Reading a nanobody interface with an mRNA interferase

The target is an mRNA interferase from Clostridiaceae, and the sequence used here may be a single domain of the protein. Its site is a patch of strands and neighbouring loops, where hydrophobic side chains lie among charged groups and exposed backbone.

Target sequence: MKIYRNSIIMVDFGELQGSVQKGIRPGVVIQNDIGNKYSTTTIVVPITGRIKKTLPTHHELSSKNYCCLKCDSTILAEQVITISKEQILDIIGHLRDEDEFKLNEILAISMNIKTTEI

Starting nanobody: EVQLVESGGGLVQAGGSLRLSCAASGFTVSKGYMDWYRQAPGKQRVVVASIFTEGSTWYSNSVKGRFTISRDNAKNTVYLQMNSLKPEDTAVYYCAALKYDKPVGRSYAYWGQGTQVTVSS

Structure prediction before any mutation:
Amino acid sequence: MKIYRNSIIMVDFGELQGSVQKGIRPGVVIQNDIGNKYSTTTIVVPITGRIKKTLPTHHELSSKNYCCLKCDSTILAEQVITISKEQILDIIGHLRDEDEFKLNEILAISMNIKTTEI
Amino acid sequence: EVQLVESGGGLVQAGGSLRLSCAASGFTVSKGYMDWYRQAPGKQRVVVASIFTEGSTWYSNSVKGRFTISRDNAKNTVYLQMNSLKPEDTAVYYCAALKYDKPVGRSYAYWGQGTQVTVSS
């Protein structure tokens, strides 16, 4: 199963200790593609259903734009998780360009990264 | 062309069981992510069960422990075994398939025509 940065995947998060997201949920791959090709692990942020109180690290995805999502959903960039590729159940989509841009912004906020760095 | 044809619906007494089938053509069920949805009269269509390409399953809380999704790859068919049926399970049940097109980077959803399940008290 070949995954790429910004792939939308279905993940079995199980009952991970300290994780706020558990069970089977979608996620976005945020690991670089060299890592995605050669590692047995990848790095993801979860997608969850609509939430009432959002944070600066959240970005909403409309189910009208993503038939792979069951409802309007939220990317949680504060919940960065390293997973085994064996936890990946399916590749279900890919972020649109505008959502990739917003993902990079909320990851930078989450990790306190200044966007002027190259 | 992807086609999904549901069957196995009908009238059943509360506490009874039914098995729905979704026969697929133009789509390989062992290589795809498949769902069962239901739509009660006047309500939105909602997902009740999923089976993933690798074979893991997911269930909504309303059906967990009563419904079982499975597939027969040789028959290219997905099943929904519905046990301990309640009047609240009355709905049109739809099979859906999600196809991810890697070269284009897009997903496409395909739907069956639906099969009616009616649970009498």
């Amino acid at each position: 199963m070949k995954i790429y940065r910004n792939s939308i995947i279905m993940v079995d998060f199980g009952e991970l200790q300290g994780s706020v997201q558990k069970g089977i949920r979608p996620g976005v791959v945020i690991q670089n593609d060299i890592g995605n090709k050669y590692s047995t692990t990848t790095i993801v942020v979860p997608i969850t259903g609509r939430i009432k109180k959002t944070l600066p690290t959240h970005h909403e995805l409309s189910s009208k734009n993503y038939c792979c999502l069951k409802c309007d959903s939220t990317i949680l960039a504060e919940q960065v998780i390293t997973i085994s590729k064996e936890q990946i159940l399916d590749i279900i989509g890919h972020l649109r360009d505008e959502d990739e841009f917003k993902l990079n912004e909320i990851l930078a906020i989450s990790m306190n990264i200044k966007t002027t760095e190259i | 062309e992807v086609q999904l044809v549901e069957s196995g619906g009908g009238l059943v007494q509360a506490g009874g069981s039914l098995r729905l089938s979704c026969a697929a053509s133009g789509f390989t069920v062992s290589k795809g992510y498949m769902d069962w949805y239901r739509q009660a009269p006047g309500k939105q269509r909602v997902v009740v069960a999923s089976i993933f390409t690798e074979g893991s399953t997911w269930y909504s809380n309303s059906v967990k422990g009563r419904f079982t999704i499975s597939r027969d790859n040789a028959k290219n068919t997905v099943y929904l075994q519905m046990n301990s049926l309640k009047p609240e399970d009355t709905a049109v049940y739809y099979c859906a398939a999600l196809k991810y097109d890697k070269p284009v980077g897009r997903s496409y959803a395909y739907w069956g025509q639906g099969t009616q399940v009616t649970v009498s008290s």

All structures here are computed, and every change in binding reflects how a model rates that variant's interface, with nothing measured. Residues are numbered sequentially along each chain, not by an antibody scheme.

At the start, the nanobody's CDR1 meets target M10, K70 and I92. CDR2 covers target M10, I24, L89 and D90, while CDR3 lies against C67, C68 and the strand from I91 to G93. Each round makes a mutation in the running best, beginning with this design.

What does Y33V do in CDR1? It is predicted to destabilize the complex severely, and the starting design stays. The tyrosine rests against target M10 and I92 and hydrogen bonds to K70, whereas the valine variant cannot be placed reliably. A short side chain that branches next to the backbone may fit this space poorly.

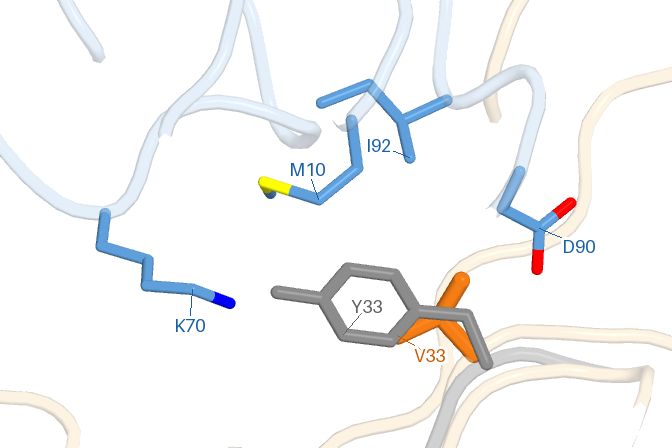
Y33V beside target M10, K70, D90 and I92, with the old side chain in gray, the new one in orange and target residues in blue. These views use one predicted model apiece and draw its polar contacts as dashes; only those that persist from model to model count as bonds in the text.

How does E54L fare in CDR2? This variant is predicted to bind more tightly and becomes the running best. The glutamate lies against target L89, while the leucine contacts M1 instead. The gain could come from that hydrophobic contact or from removing a negative charge near acidic target residues such as D90.

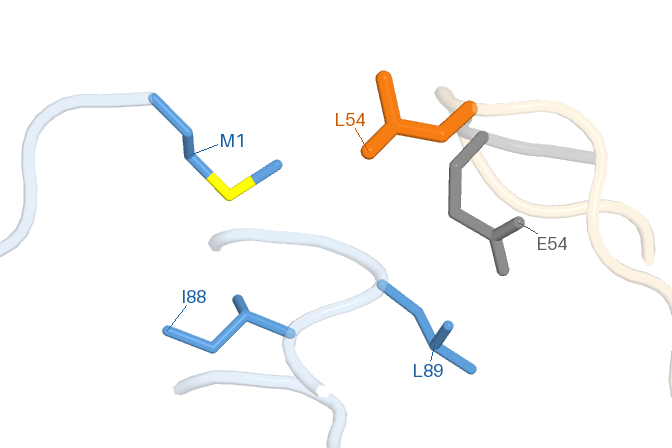
E54L with target M1, I88 and L89.

What about reversing a charge in CDR3 with K102E? The mutation is predicted to improve binding, so it is carried forward with E54L. The lysine has no consistent partner, but the glutamate hydrogen bonds to target Y4. A carboxylate is a good acceptor for a tyrosine hydroxyl, which plausibly explains the benefit.

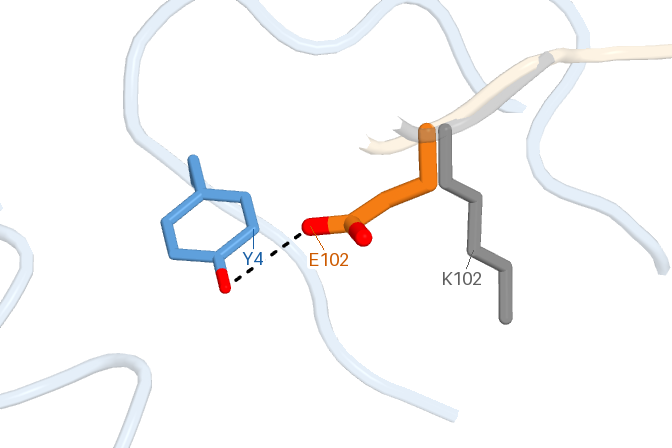
K102E with target Y4.

Does T57V in CDR2 make a difference? Predicted binding is about the same, and the running best keeps its threonine. Both side chains only graze target I24, so trading a hydroxyl for a methyl group probably changes little that the target encounters.

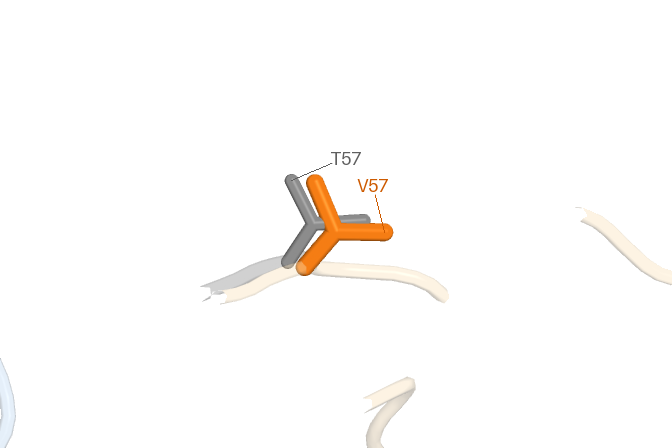
T57V, with no target residue near enough to be drawn.

What happens with Y100R in CDR3? It is predicted to impair binding and is set aside. The tyrosine lies along target I91, I92 and G93. Arginine still touches both isoleucines and adds a hydrogen bond to the I91 backbone, but loses G93. The new bond apparently cannot replace a flat ring covering the strand.

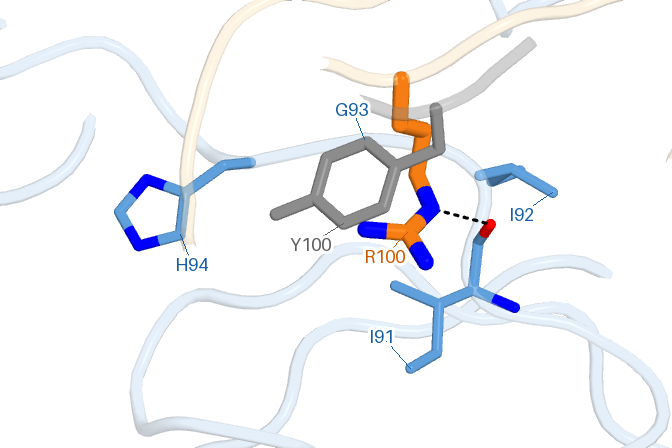
Y100R with target I91, I92, G93 and H94.

How does Y100L compare at the same position? The variant is expected to be a much weaker binder than the running best, so tyrosine stays. Leucine also keeps target I91 and I92 and loses G93, this time with no hydrogen bond in return. Hydrophobicity alone seems insufficient here. Glycine leaves the strand's backbone exposed, a surface that a broad aromatic ring can cover well.

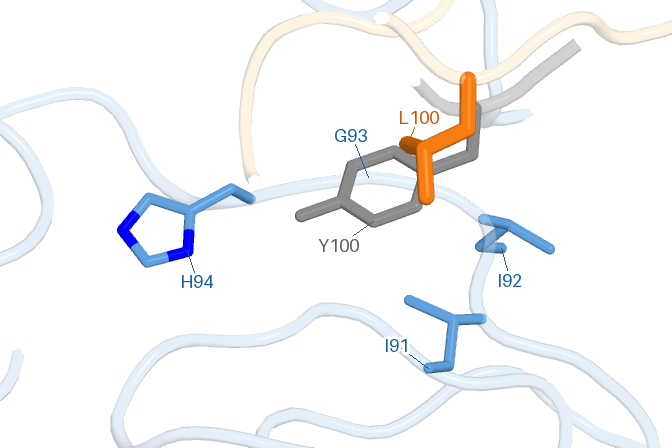
Y100L with target I91, I92, G93 and H94.

What follows from S107D, further along CDR3? The complex is predicted to be strongly destabilized, and the mutation is dropped. Serine hydrogen bonds to the backbone of target I92, while aspartate rests against C67 and bonds to that residue's backbone instead. Nanobody L98 also loses target I92, and nanobody Y100 picks up H94. These shifts suggest that the larger, charged group pushes the loop into a less favorable arrangement.

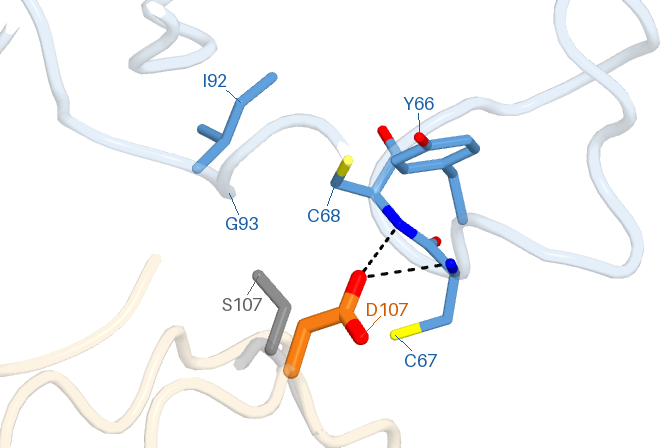
S107D with target Y66, C67, C68, I92 and G93.

And what of S107I? This variant is predicted to bind far more weakly, leaving serine in place. Isoleucine has no hydroxyl for the bond to the target I92 backbone, and no dependable binding arrangement emerges. Taken together, the two replacements suggest a need for a small hydrogen bond donor.

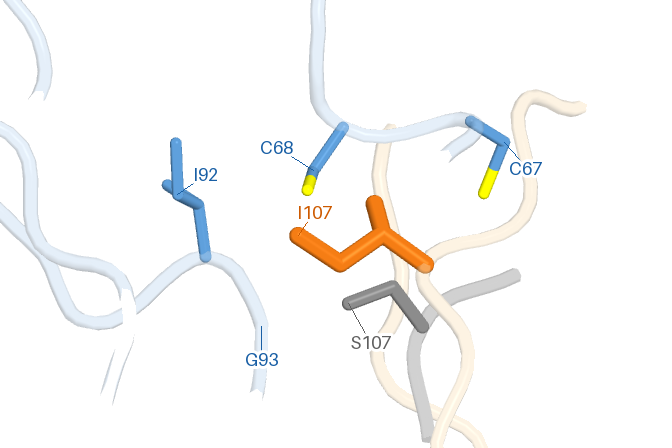
S107I, laid onto the earlier design's pose, with target C67, C68, I92 and G93.

What is the effect of L98I in CDR3? It is predicted to destabilize the complex, so leucine is retained. Leucine nestles against target C67, C68 and I92, whereas isoleucine only brushes them. The two are isomers, which points to shape: moving the branch toward the backbone probably draws bulk away from the target.

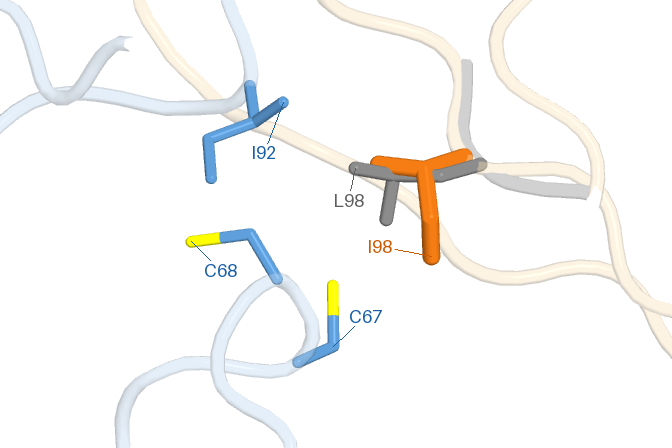
L98I with target C67, C68 and I92.

How does CDR2 respond to S56Y? The mutation is predicted to impair binding sharply and is not kept. Serine sits against target L89, but with tyrosine the nanobody has no convincing position on the target. The ring may be too large for the gap, though there are no reliable contacts to confirm this.

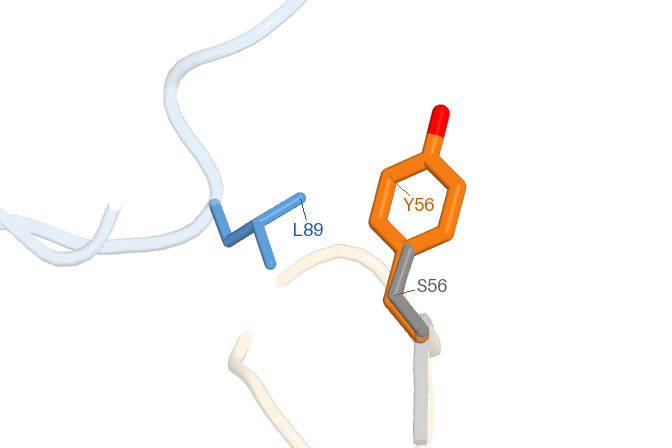
S56Y with target L89.

What does D35N change in CDR1? The variant is expected to be a weaker binder, and aspartate stays. Its salt bridge with target K70 disappears, and asparagine finds no lasting contact. Nanobody Y33 loses its hydrogen bond to K70 too. Since the size hardly changes, the negative charge is probably what holds the lysine in position.

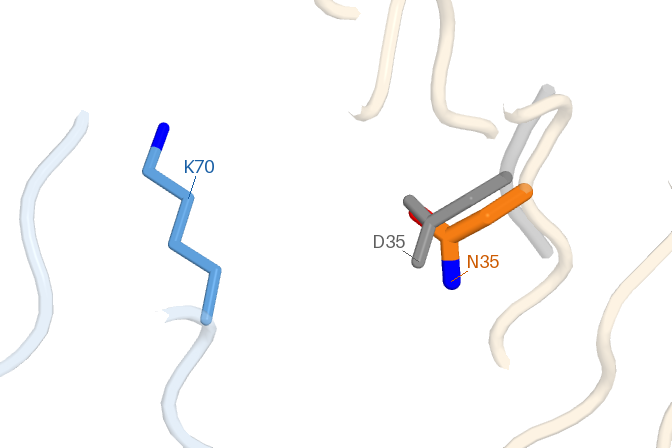
D35N with target K70.

Back in CDR3, what does L98A do? It is predicted to destabilize the complex greatly, so the running best is unchanged. Alanine's methyl group is unlikely to span target C67, C68 and I92 as leucine does, and the variant has no trustworthy placement. This position seems to need volume as well as shape.

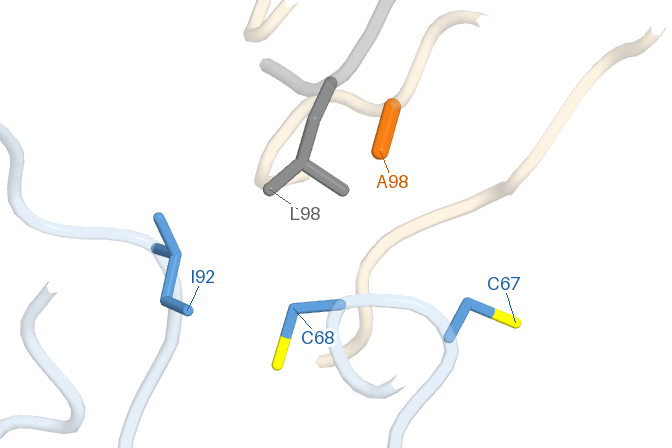
L98A with target C67, C68 and I92.

What happens when CDR2 takes L54K? The mutation is predicted to stabilize the complex, and it joins K102E in the new running best. Leucine's contact with target M1 gives way to a hydrogen bond from lysine to the I88 backbone. Lysine is long enough to reach a backbone carbonyl, and nearby target E86 may favor its charge. The progression from glutamate through leucine to lysine fits a preference for positive charge better than a need for hydrophobic contact.

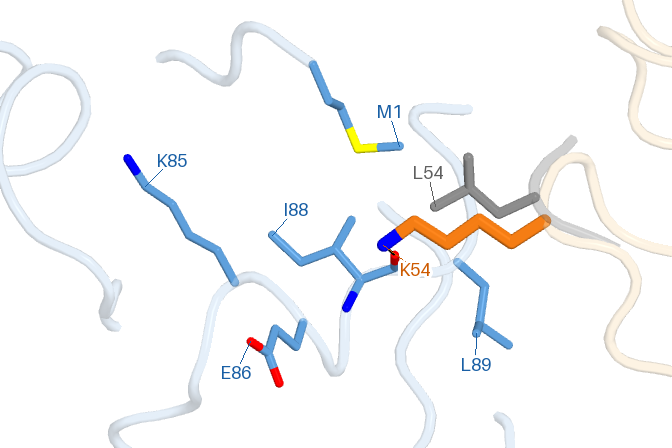
L54K with target M1, K85, E86, I88 and L89.

Where does S56A leave the design? Binding is predicted to be essentially unchanged, and serine remains. Alanine touches target L89 just as serine does, so the hydroxyl appears dispensable. Set beside S56Y, this suggests that small size is what counts at this CDR2 position.

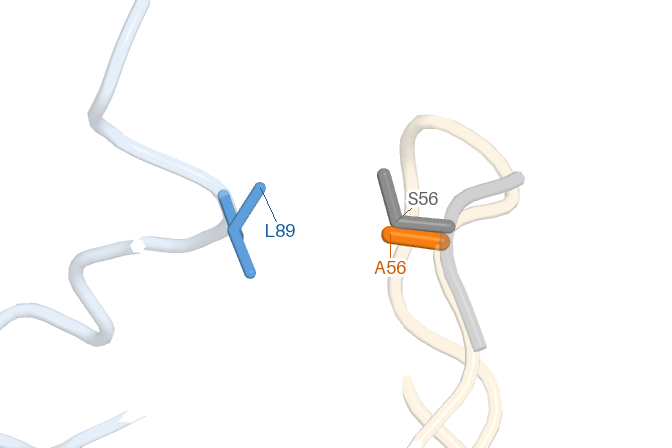
S56A with target L89.

How does Y33L fare in CDR1? It is predicted to bind about as tightly as the running best, which keeps tyrosine. In that design the ring contacts target M10, D90 and I92, and its hydroxyl bonds to K70. Leucine merely skims D90 and I92, while nanobody T53 gains packing against D90. Neither the ring nor its hydrogen bond seems essential, then. The contacts do not fully explain why leucine is tolerated and valine is not, though length or branching may matter.

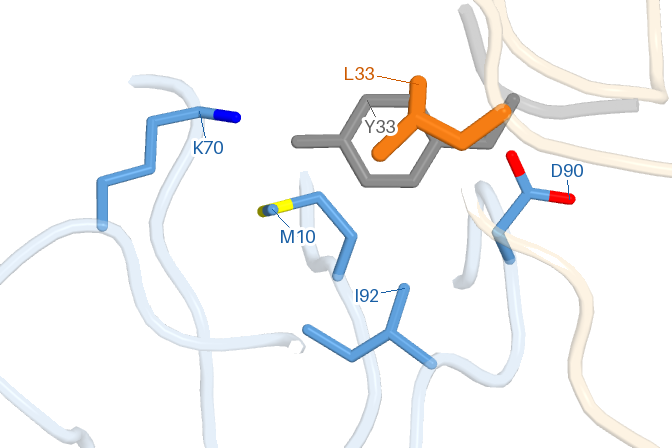
Y33L with target M10, K70, D90 and I92.

What comes of Y100D in CDR3? The variant is expected to be a far weaker binder and is discarded. Tyrosine covers target I91, I92 and G93, while the aspartate variant settles into no reliable arrangement. A short, charged side chain probably covers little of this largely nonpolar stretch and is costly to take out of water.

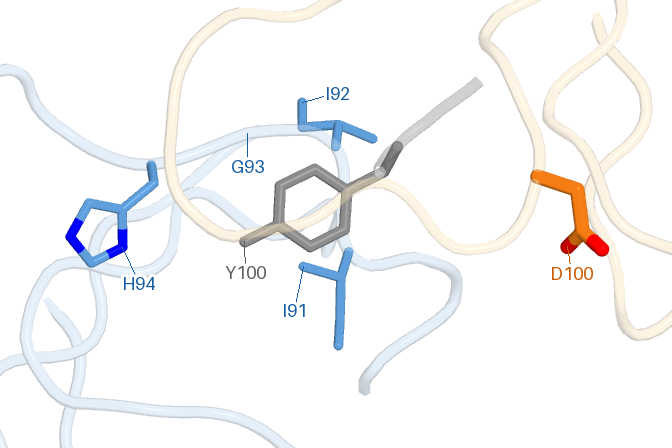
Y100D, laid onto the earlier design's pose, with target I91, I92, G93 and H94.

The overall best design carries E54K/K102E relative to the start. It is predicted to bind much more tightly than the starting nanobody, and its interface is modelled with confidence.

Final sequence: EVQLVESGGGLVQAGGSLRLSCAASGFTVSKGYMDWYRQAPGKQRVVVASIFTKGSTWYSNSVKGRFTISRDNAKNTVYLQMNSLKPEDTAVYYCAALKYDEPVGRSYAYWGQGTQVTVSS

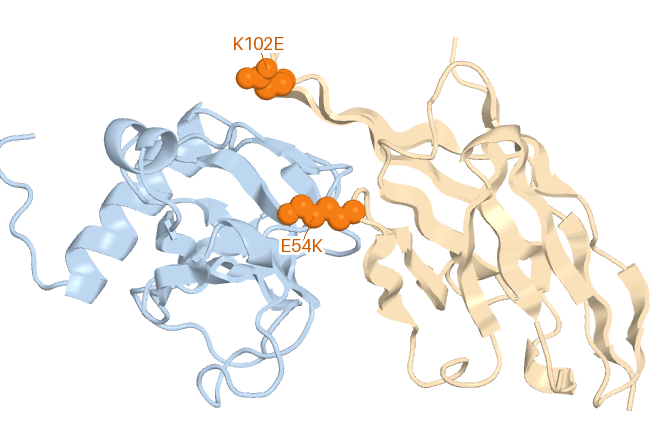
The whole final complex, with the target in pale blue, the nanobody in pale orange and the side chains changed by E54K/K102E as orange spheres.

Against this target, the predictions favor a CDR3 that fits closely along the exposed strand. That means an aromatic ring at nanobody position 100 over target I91 to G93, a leucine at 98 against C67, C68 and I92, and a serine at 107 bonding to the I92 backbone. In CDR2, F52, T53 and W58 contact the target in both the starting and final designs, but their importance is untested.

The predictions also favor charges with specific partners: nanobody D35 for target K70, E102 for target Y4, and K54 for the target I88 backbone. Position 56 suits a small residue such as serine or alanine, 33 accepts tyrosine or leucine, and 57 accepts threonine or valine. The changes they argue against are valine at 33, loss of the charge at 35, an acid at 54, a bulky ring at 56, a shorter or differently branched residue at 98, a nonaromatic residue at 100, and a larger side chain at 107.